# Reading an antibody interface with a YcgL domain protein

A lysine sits at the heart of this site, where the starting antibody meets it with both acidic and nonpolar side chains. Around it lie tyrosines and a helix rich in charged residues. What does such a surface ask of a binder?

The target is a YcgL domain-containing protein from Actinomycetes: MSADYEVEYPASLDGYELETEAKGYLVDLVVRSGPRRWNLTVYDPTRLSQEVADELRISGYFALPNLLVVPEVTRDAIATALNALAATDFADLD

The starting binder is an antibody Fv: VH: QVQLVQSGAEVKKPGASVKVSCKAFGYTLTDYIIHWVRQAPGQGLEWVGWIRIDTGNTNYAQKFQGRVTMTRDTSISTAYMELSRLRSDDTAVYYCARERVFYDALIIWGQGTMVTVSS VL: DIQMTQSPSSVSASVGDRVTIACRASESVDSYLNWYQQRPGKAPQLLIYAASTLQSGVPSRFSGSGSGTDFTLTINSLQPEDFATYYCQQSFRVPPTFGGGTKLEIK

Structure prediction before any mutation:
Amino acid sequence: MSADYEVEYPASLDGYELETEAKGYLVDLVVRSGPRRWNLTVYDPTRLSQEVADELRISGYFALPNLLVVPEVTRDAIATALNALAATDFADLD
Amino acid sequence: QVQLVQSGAEVKKPGASVKVSCKAFGYTLTDYIIHWVRQAPGQGLEWVGWIRIDTGNTNYAQKFQGRVTMTRDTSISTAYMELSRLRSDDTAVYYCARERVFYDALIIWGQGTMVTVSS
Amino acid sequence: DIQMTQSPSSVSASVGDRVTIACRASESVDSYLNWYQQRPGKAPQLLIYAASTLQSGVPSRFSGSGSGTDFTLTINSLQPEDFATYYCQQSFRVPPTFGGGTKLEIK
Repeated sequence: MSADYEVEYPASLDGYELETEAKGYLVDLVVRSGPRRWNLTVYDPTRLSQEVADELRISGYFALPNLLVVPEVTRDAIATALNALAATDFADLD
Repeated sequence: QVQLVQSGAEVKKPGASVKVSCKAFGYTLTDYIIHWVRQAPGQGLEWVGWIRIDTGNTNYAQKFQGRVTMTRDTSISTAYMELSRLRSDDTAVYYCARERVFYDALIIWGQGTMVTVSS
Repeated sequence: DIQMTQSPSSVSASVGDRVTIACRASESVDSYLNWYQQRPGKAPQLLIYAASTLQSGVPSRFSGSGSGTDFTLTINSLQPEDFATYYCQQSFRVPPTFGGGTKLEIK
């Protein structure tokens, strides 16, 4: 049974959907399901790889809560991923 | 030892074009966004545009639209900015800079390329 | 375009002083506010991103605060190497835009 949820897209996305897809990441995606709330960081695979390389070089590690990787950083791809996460009651989020 | 090394200073006449290069060392320039930012003598910083190296997608500041072209050659880890129909108020140091993914902060800067436009 | 206004445009201070630089956006940029230091004849260097997060290797005497439209860079106990020009930059909307700069000079 899929959990009910609401999504709050960050204001940085409004009117900048094409730029966000081209940039390949989105921070501060908020998901709520009942009393639970998660702040997600969303990447396409290429931008995630860049982030990992940068952080390993600069800091020696990469650690990020509630990572979401999608084929393209679009409202549709995010919604598809969130529906799949809801099917397991967001068990993969912290 | 991650760095961006830019081509040397240029002196141009009004109406000419200039092409500035920005070569990456210590990593491969295949999956990054490179910004171009300029600074006229004694003035502040002005964004020119960016290019996403893996896709070739670009975004230019409106005042440069139609005069600027940003390209790349991934085989030599090099990004380019070409500015055409130069005029005296294009005299500036042109920087390339690589963004950090979070908040698009410009983490690594080239040393700058002075472009002087004079008659 | 989002306009960024820095104040003051210049400040004279002594080693050991505390300096505060203000940056105001013409509309909300949330926390998409970055600070750069530029020493004479050099490229800018990132100091702070996300309004308040210090870039790796930046001394703890630097701090940033604010969100929305009003932001502050604070330098506690100035050192000789801190005499430079400081720029804020919003990265919330294209085009990203910079403040006019604040030149910090030795008194």

Numbering runs sequentially along each chain, without an antibody scheme. Every structure and binding effect here is predicted by computer, and none is measured. Each step is compared with the working design, meaning the best variant so far.

## Step 1: Heavy-chain R52N

Heavy-chain Arg52 forms a salt bridge with target Asp44, hydrogen-bonds to the Ala22 backbone and rests against Arg47. Does R52N damage the interface?

Prediction: Yes, binding likely suffers. The model cannot place this variant reliably, but a short, neutral asparagine presumably cannot replace the salt bridge.

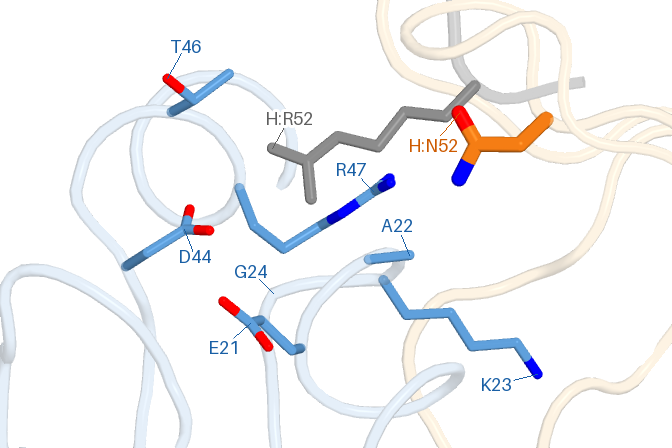
Heavy-chain R52N near target Ala22, Asp44 and Arg47, with the old side chain gray, the new one orange and target residues blue. These views use one predicted model apiece and draw its polar contacts as dashes; the discussion ignores those that don't recur across predictions.

## Step 2: Heavy-chain I33S

Heavy-chain Ile33 lies against target Lys23 and Arg47. Is the I33S variant a stronger binder than the working design?

Prediction: No, about equivalent. Its pose is uncertain, so contacts cannot explain why a small polar residue is tolerated. We keep isoleucine.

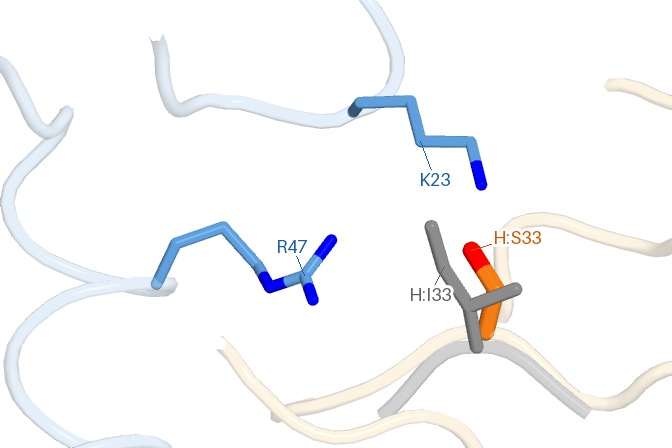
Heavy-chain I33S, overlaid on the earlier design's pose, beside target Lys23 and Arg47.

## Step 3: Heavy-chain F102Y

Heavy-chain Phe102, in the CDR-H3 loop, nestles among target Val27, Thr41, Tyr43, Glu51 and Leu64. Which way does affinity move with F102Y?

Prediction: Nowhere much; it stays put. Tyrosine retains only the Val27 contact, suggesting that phenylalanine's broader packing is worth little. The working design is unchanged.

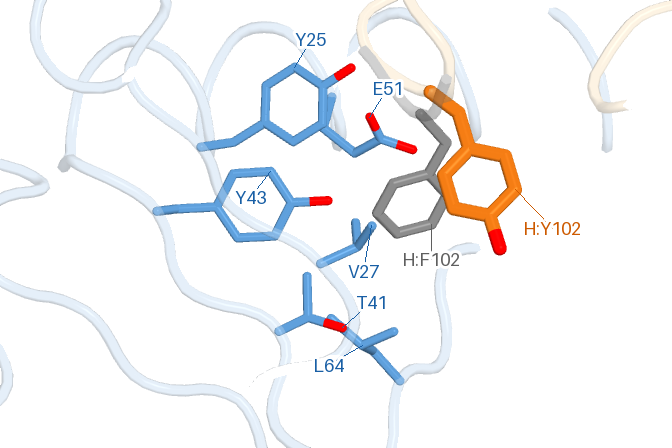
Heavy-chain F102Y with target Val27, Tyr43, Glu51 and Leu64.

## Step 4: Heavy-chain E99W

Heavy-chain Glu99, in CDR-H3, forms salt bridges with target Lys23 and Arg47. Can you tell whether E99W harms the interface?

Prediction: It does; binding likely weakens. No dependable pose emerges, but a bulky, uncharged ring seems a poor replacement for an acid between positive charges.

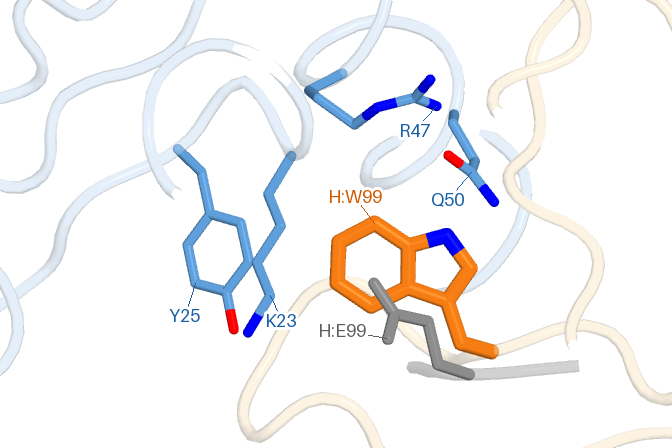
Heavy-chain E99W with target Lys23, Tyr25 and Arg47.

## Step 5: Heavy-chain R52W and light-chain R93L

Heavy-chain Arg52 engages target Ala22, Asp44 and Arg47. Light-chain Arg93, in CDR-L3, hydrogen-bonds to the target backbone at Ala11, Ser12 and Asp14 and touches Tyr16. Do R52W and R93L together make a stronger binder?

Prediction: No, a weaker one. The geometry is unresolved. Losing the arginines' polar contacts is a plausible cause, though we cannot divide the blame.

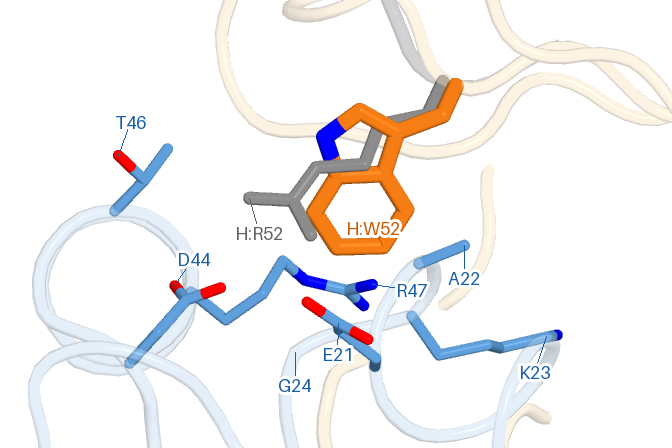
Heavy-chain R52W, overlaid on the earlier design's pose, near target Ala22, Asp44 and Arg47.

## Step 6: Heavy-chain F102R

Return to heavy-chain Phe102, whose target neighbors include nonpolar Val27, aromatic Tyr43 and acidic Glu51. Where does F102R send affinity?

Prediction: Sharply upward. Arginine lies along target Tyr25, Val27, Tyr43 and Glu51, adding a hydrogen bond to Tyr43 and a salt bridge with Glu51. Heavy-chain Arg100 also pairs with that glutamate. The pocket apparently prefers a long chain with a positive tip to either ring. F102R joins the working design.

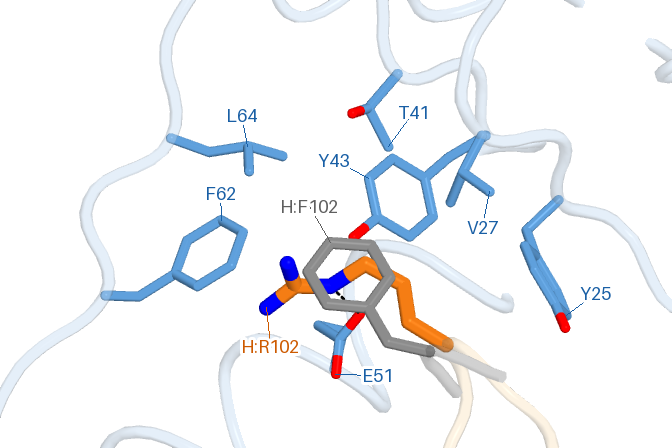
Heavy-chain F102R with target Tyr25, Val27, Tyr43 and Glu51.

## Step 7: Light-chain R93V

Light-chain Arg93 still bonds to the target backbone at Ala11, Ser12 and Asp14, and leans on Ser12 and Tyr16. Would R93V hurt the interface?

Prediction: Yes, binding probably declines. Valine keeps only the Tyr16 contact. Its side chain cannot donate hydrogen bonds, which likely explains the loss.

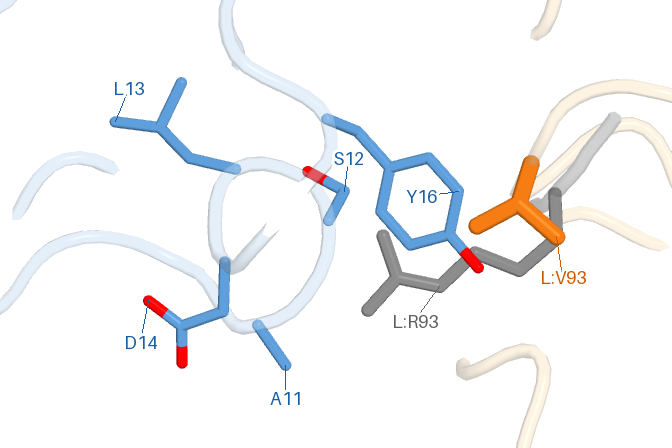
Light-chain R93V with target Ala11, Ser12, Asp14 and Tyr16.

## Step 8: Heavy-chain V101Q

Heavy-chain Val101, in CDR-H3, is surrounded by target Tyr25, Tyr43, Arg47, Gln50 and Glu51. Does the V101Q variant bind more tightly?

Prediction: No, far more weakly. Without a trustworthy pose, we can only infer that a longer, polar side chain fits this enclosure badly.

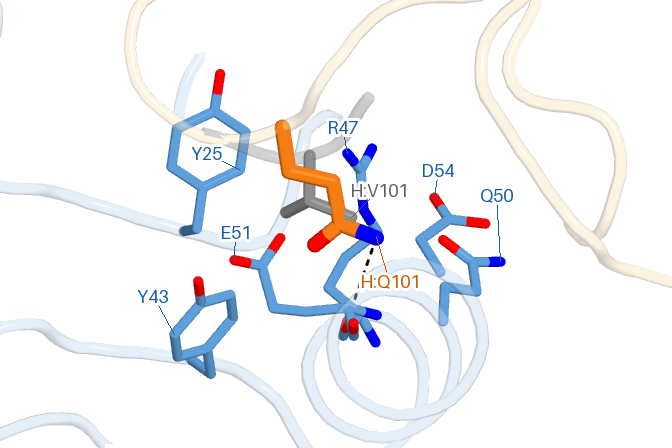
Heavy-chain V101Q with target Tyr25, Tyr43, Gln50 and Glu51.

## Step 9: Heavy-chain D31Q and E99Y

Heavy-chain Asp31, in CDR-H1, hydrogen-bonds through its backbone to target Gln50, while heavy-chain Glu99 pairs with target Lys23 and Arg47. Which direction does affinity take with D31Q and E99Y?

Prediction: Downward. The glutamine touches target Thr46 and bonds through its backbone to Arg47. The tyrosine offers Arg47 a hydrogen bond in place of the salt bridges. Lost charge pairing would agree with step 4, but neither substitution is isolated.

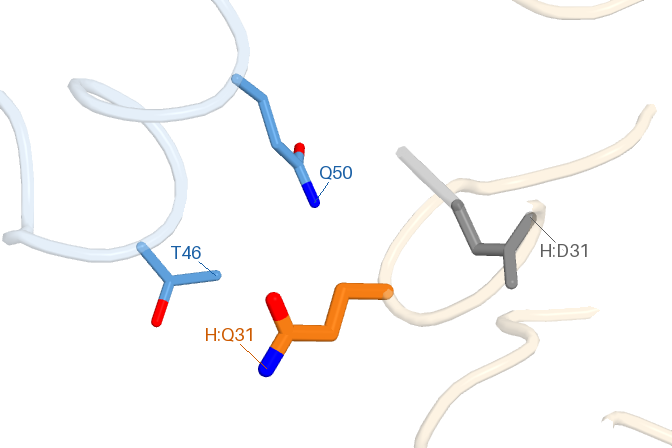
Heavy-chain D31Q with target Thr46 and Gln50.

## Step 10: Heavy-chain V101I

Heavy-chain Val101 sits between target Tyr25, Tyr43 and the charged helix. V101I adds a single carbon. Does that damage the interface?

Prediction: Yes, binding likely suffers. Isoleucine loses the Tyr43 contact, and its neighbors lose bonds too: heavy-chain Arg100 to target Glu51, and heavy-chain Tyr103 to target Tyr25. The extra bulk may displace the loop.

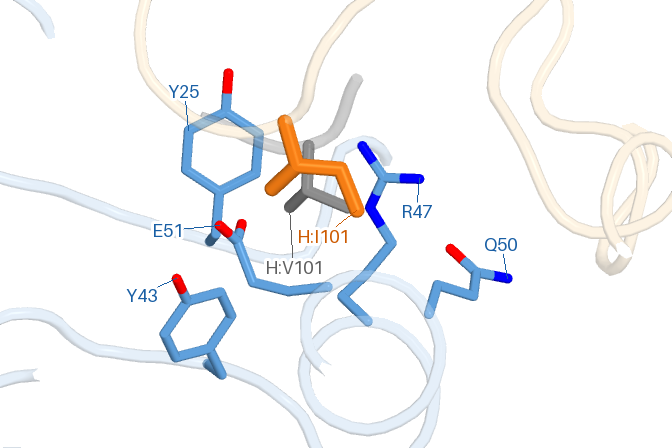
Heavy-chain V101I with target Tyr25, Tyr43, Arg47 and Glu51.

## Step 11: Light-chain F92G

Light-chain Phe92, in CDR-L3, covers target Ala11 and Ser12. Is the F92G variant stronger than the working design?

Prediction: No, weaker. Glycine only grazes Ser12, and light-chain Arg93 stops resting against that target residue. The ring probably supplies useful contact surface, and glycine may also loosen the loop.

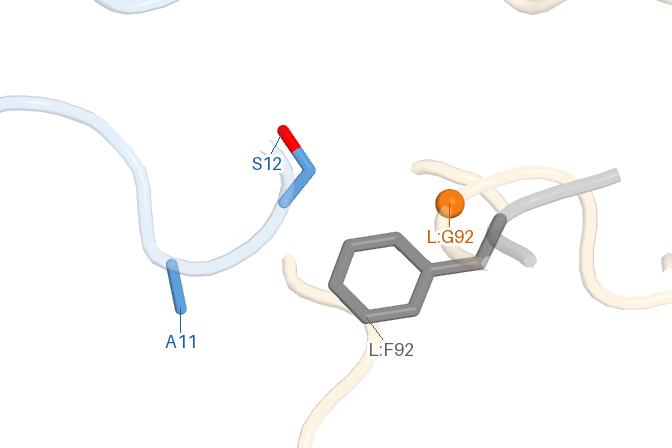
Light-chain F92G with target Ala11 and Ser12.

## Step 12: Heavy-chain R98F

Heavy-chain Arg98, in CDR-H3, forms a salt bridge with target Asp54 but sits near the positive target Arg57. How does affinity respond to R98F?

Prediction: It falls. Phenylalanine makes only glancing contact with target Gln50, Asp54 and Arg57. The salt bridge seems to be worth more than relief from the nearby repulsion.

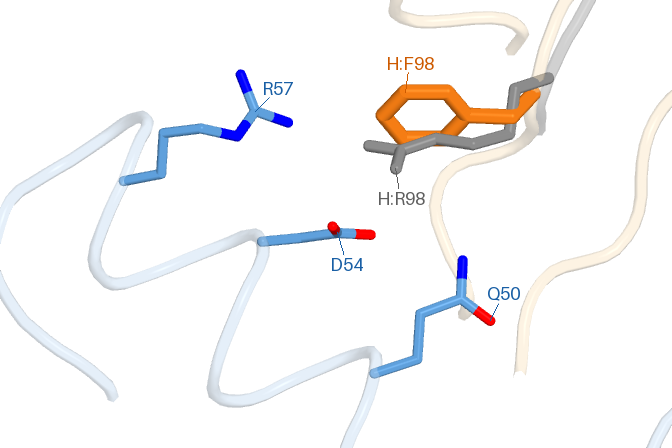
Heavy-chain R98F with target Gln50, Asp54 and Arg57.

## Step 13: Heavy-chain Y32S

Heavy-chain Tyr32, in CDR-H1, presses against target Gln50 and Asp54, hydrogen-bonding to the former's backbone and to the latter. Would you expect Y32S to harm the interface?

Prediction: No, it likely benefits binding greatly. Serine itself scarcely reaches target Arg47 and Gln50, so its own contacts do not explain the gain. However, heavy-chain Asp31 makes new hydrogen bonds with both of those target residues, and heavy-chain Asp54 gains one to target Thr46. Removing the ring may let the loops settle better against the helix. We carry Y32S forward.

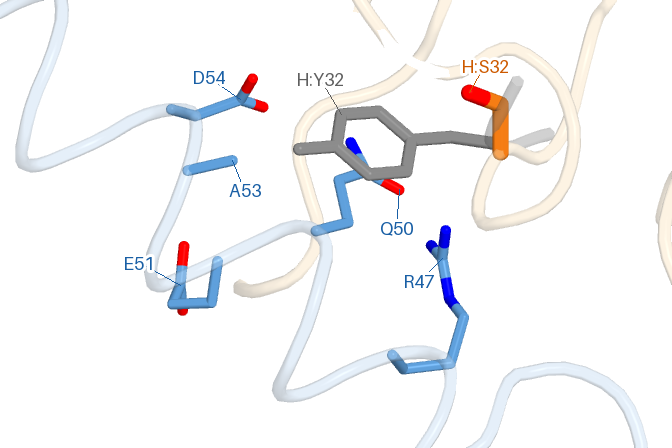
Heavy-chain Y32S with target Arg47, Gln50 and Asp54.

## Step 14: Heavy-chain I107V and light-chain P96F

Heavy-chain Ile107, in CDR-H3, just brushes target Ile58, and light-chain Pro96, in CDR-L3, has no lasting target contact. Do I107V and P96F give a stronger binder?

Prediction: Yes, stronger. The valine makes no consistent contact, while the phenylalanine lies against target Lys23, which also gains a hydrogen bond from the light-chain Ser91 backbone. Enclosing the lysine may help, but the credit belongs to the pair. Both enter the working design.

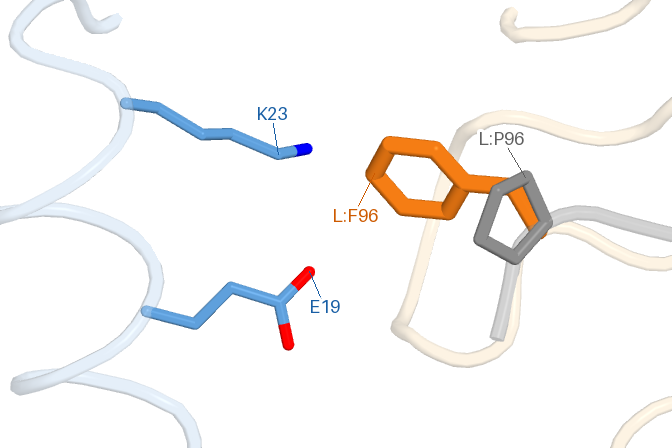
Light-chain P96F with target Glu19 and Lys23.

## Step 15: Heavy-chain R100H and light-chain F96N

Heavy-chain Arg100, in CDR-H3, forms a salt bridge with target Glu55, and light-chain Phe96 now flanks target Lys23. Which way do R100H and F96N move affinity?

Prediction: Steeply downward. Histidine manages only a hydrogen bond to Glu55, asparagine loses touch with the target, and heavy-chain Arg102 lets go of target Tyr43. Lost charge and lost packing could both contribute.

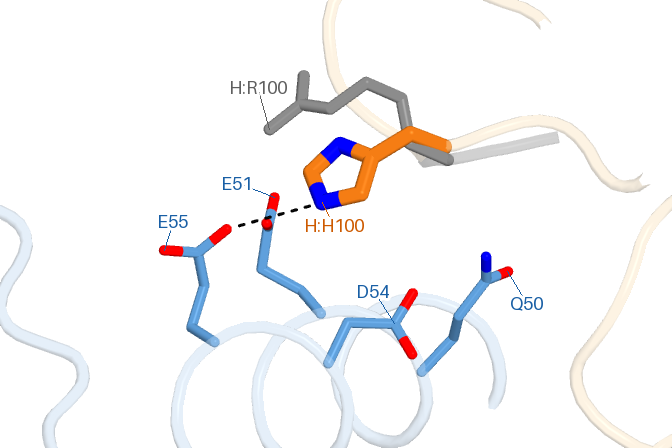
Heavy-chain R100H with target Glu51, Asp54 and Glu55.

## Step 16: Heavy-chain V101D

Heavy-chain Val101 still contacts target Tyr25, Tyr43, Arg47, Gln50 and Glu51. Is V101D damaging to the interface?

Prediction: Yes, binding likely suffers badly. Aspartate gives up that packing and lands near the negative target Glu55. Charge repulsion probably compounds the loss of a nonpolar fit.

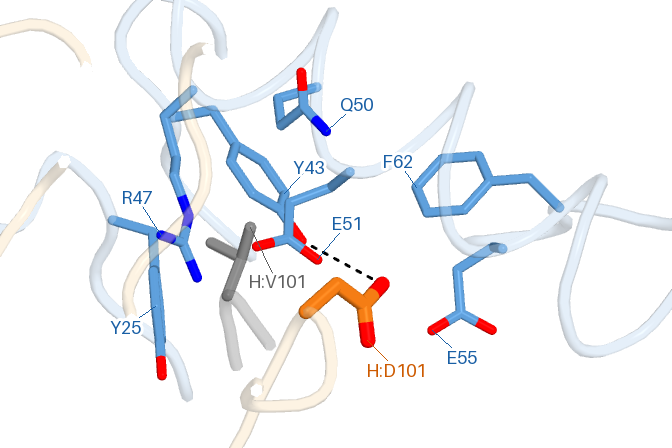
Heavy-chain V101D with target Tyr25, Tyr43, Glu51 and Glu55.

## Step 17: Heavy-chain R98Y and light-chain Y32V

Heavy-chain Arg98 touches target Gln50 and pairs with target Asp54. Light-chain Tyr32, in CDR-L1, skims target Ser12, Tyr25 and Val27. Does combining R98Y and Y32V strengthen binding?

Prediction: No, it weakens it greatly. The new tyrosine hydrogen-bonds to target Gln50 and Asp54 but cannot form a salt bridge, and the valine finds no stable contact. Heavy-chain Asp31 also loses its hydrogen bonds to the helix. The missing charge echoes step 12, though either substitution could be responsible.

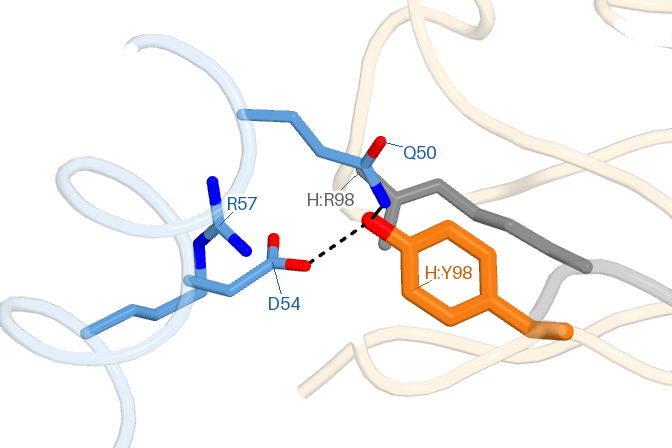
Heavy-chain R98Y with target Gln50, Asp54 and Arg57.

## Step 18: Heavy-chain R52N

Heavy-chain Arg52 still holds target Ala22 and Asp44, close to the like-charged Arg47. Where does R52N take affinity in the present working design?

Prediction: Downward, as in step 1. Asparagine keeps the bond to the Ala22 backbone but loses the Asp44 salt bridge, and heavy-chain Asp54 loses its hydrogen bond to target Thr46. Arginine's reach and charge appear to matter in both backgrounds.

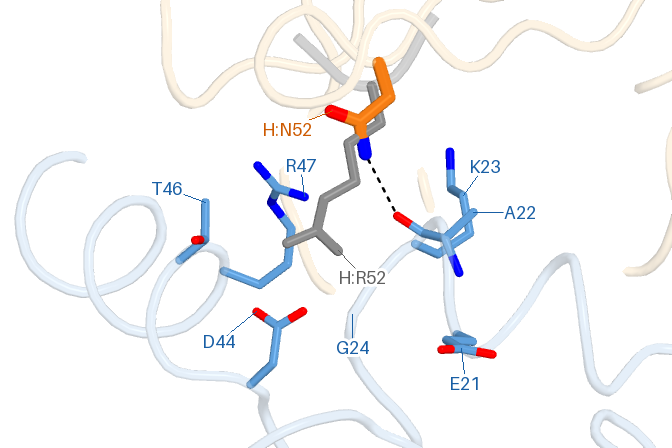
Heavy-chain R52N with target Ala22, Asp44, Thr46 and Arg47.

## The design with heavy-chain Y32S, F102R and I107V and light-chain P96F

The best design overall comes from step 14 and is predicted to bind far better than the start, with a confidently modelled interface.

Its sequence is: VH: QVQLVQSGAEVKKPGASVKVSCKAFGYTLTDSIIHWVRQAPGQGLEWVGWIRIDTGNTNYAQKFQGRVTMTRDTSISTAYMELSRLRSDDTAVYYCARERVRYDALVIWGQGTMVTVSS VL: DIQMTQSPSSVSASVGDRVTIACRASESVDSYLNWYQQRPGKAPQLLIYAASTLQSGVPSRFSGSGSGTDFTLTINSLQPEDFATYYCQQSFRVPFTFGGGTKLEIK

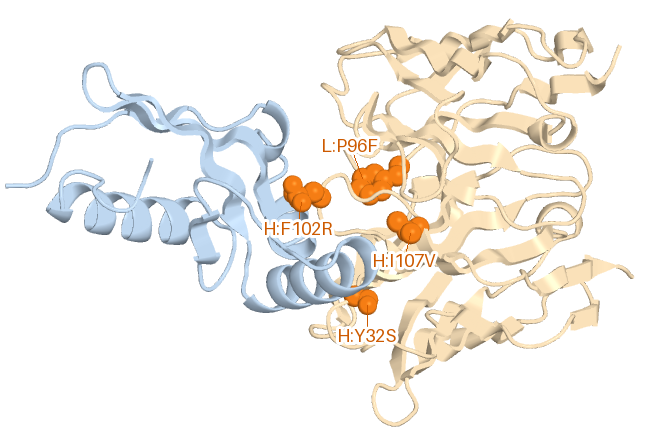
The final complex, with the target pale blue, the binder pale orange and side chains that differ from the start as orange spheres.

## What does this target want?

The predictions favor an interface built on CDR-H3. Heavy-chain position 101 needs a compact, nonpolar side chain: valine outperforms larger, polar and acidic replacements. Beside it, heavy-chain Arg102 reaches target Tyr43 and Glu51 and is favored over phenylalanine or tyrosine.

They also favor matched charges. Heavy-chain Arg52 and Arg98 meet target Asp44 and Asp54, and heavy-chain Glu99 meets target Arg47. Heavy-chain Arg100 pairs with target Glu55, though its contribution is never tested alone.

At heavy-chain position 32, a small serine is preferred to tyrosine, while heavy-chain position 33 appears tolerant. Light-chain Phe92 supplies a ring for packing, and light-chain Arg93 supplies a donor for the target backbone. Light-chain Phe96, beside target Lys23, is favored in combination with heavy-chain Val107.

For predicted affinity, then, avoid removing the salt bridges, trimming light-chain Phe92 or Arg93, or putting extra bulk or negative charge at heavy-chain position 101.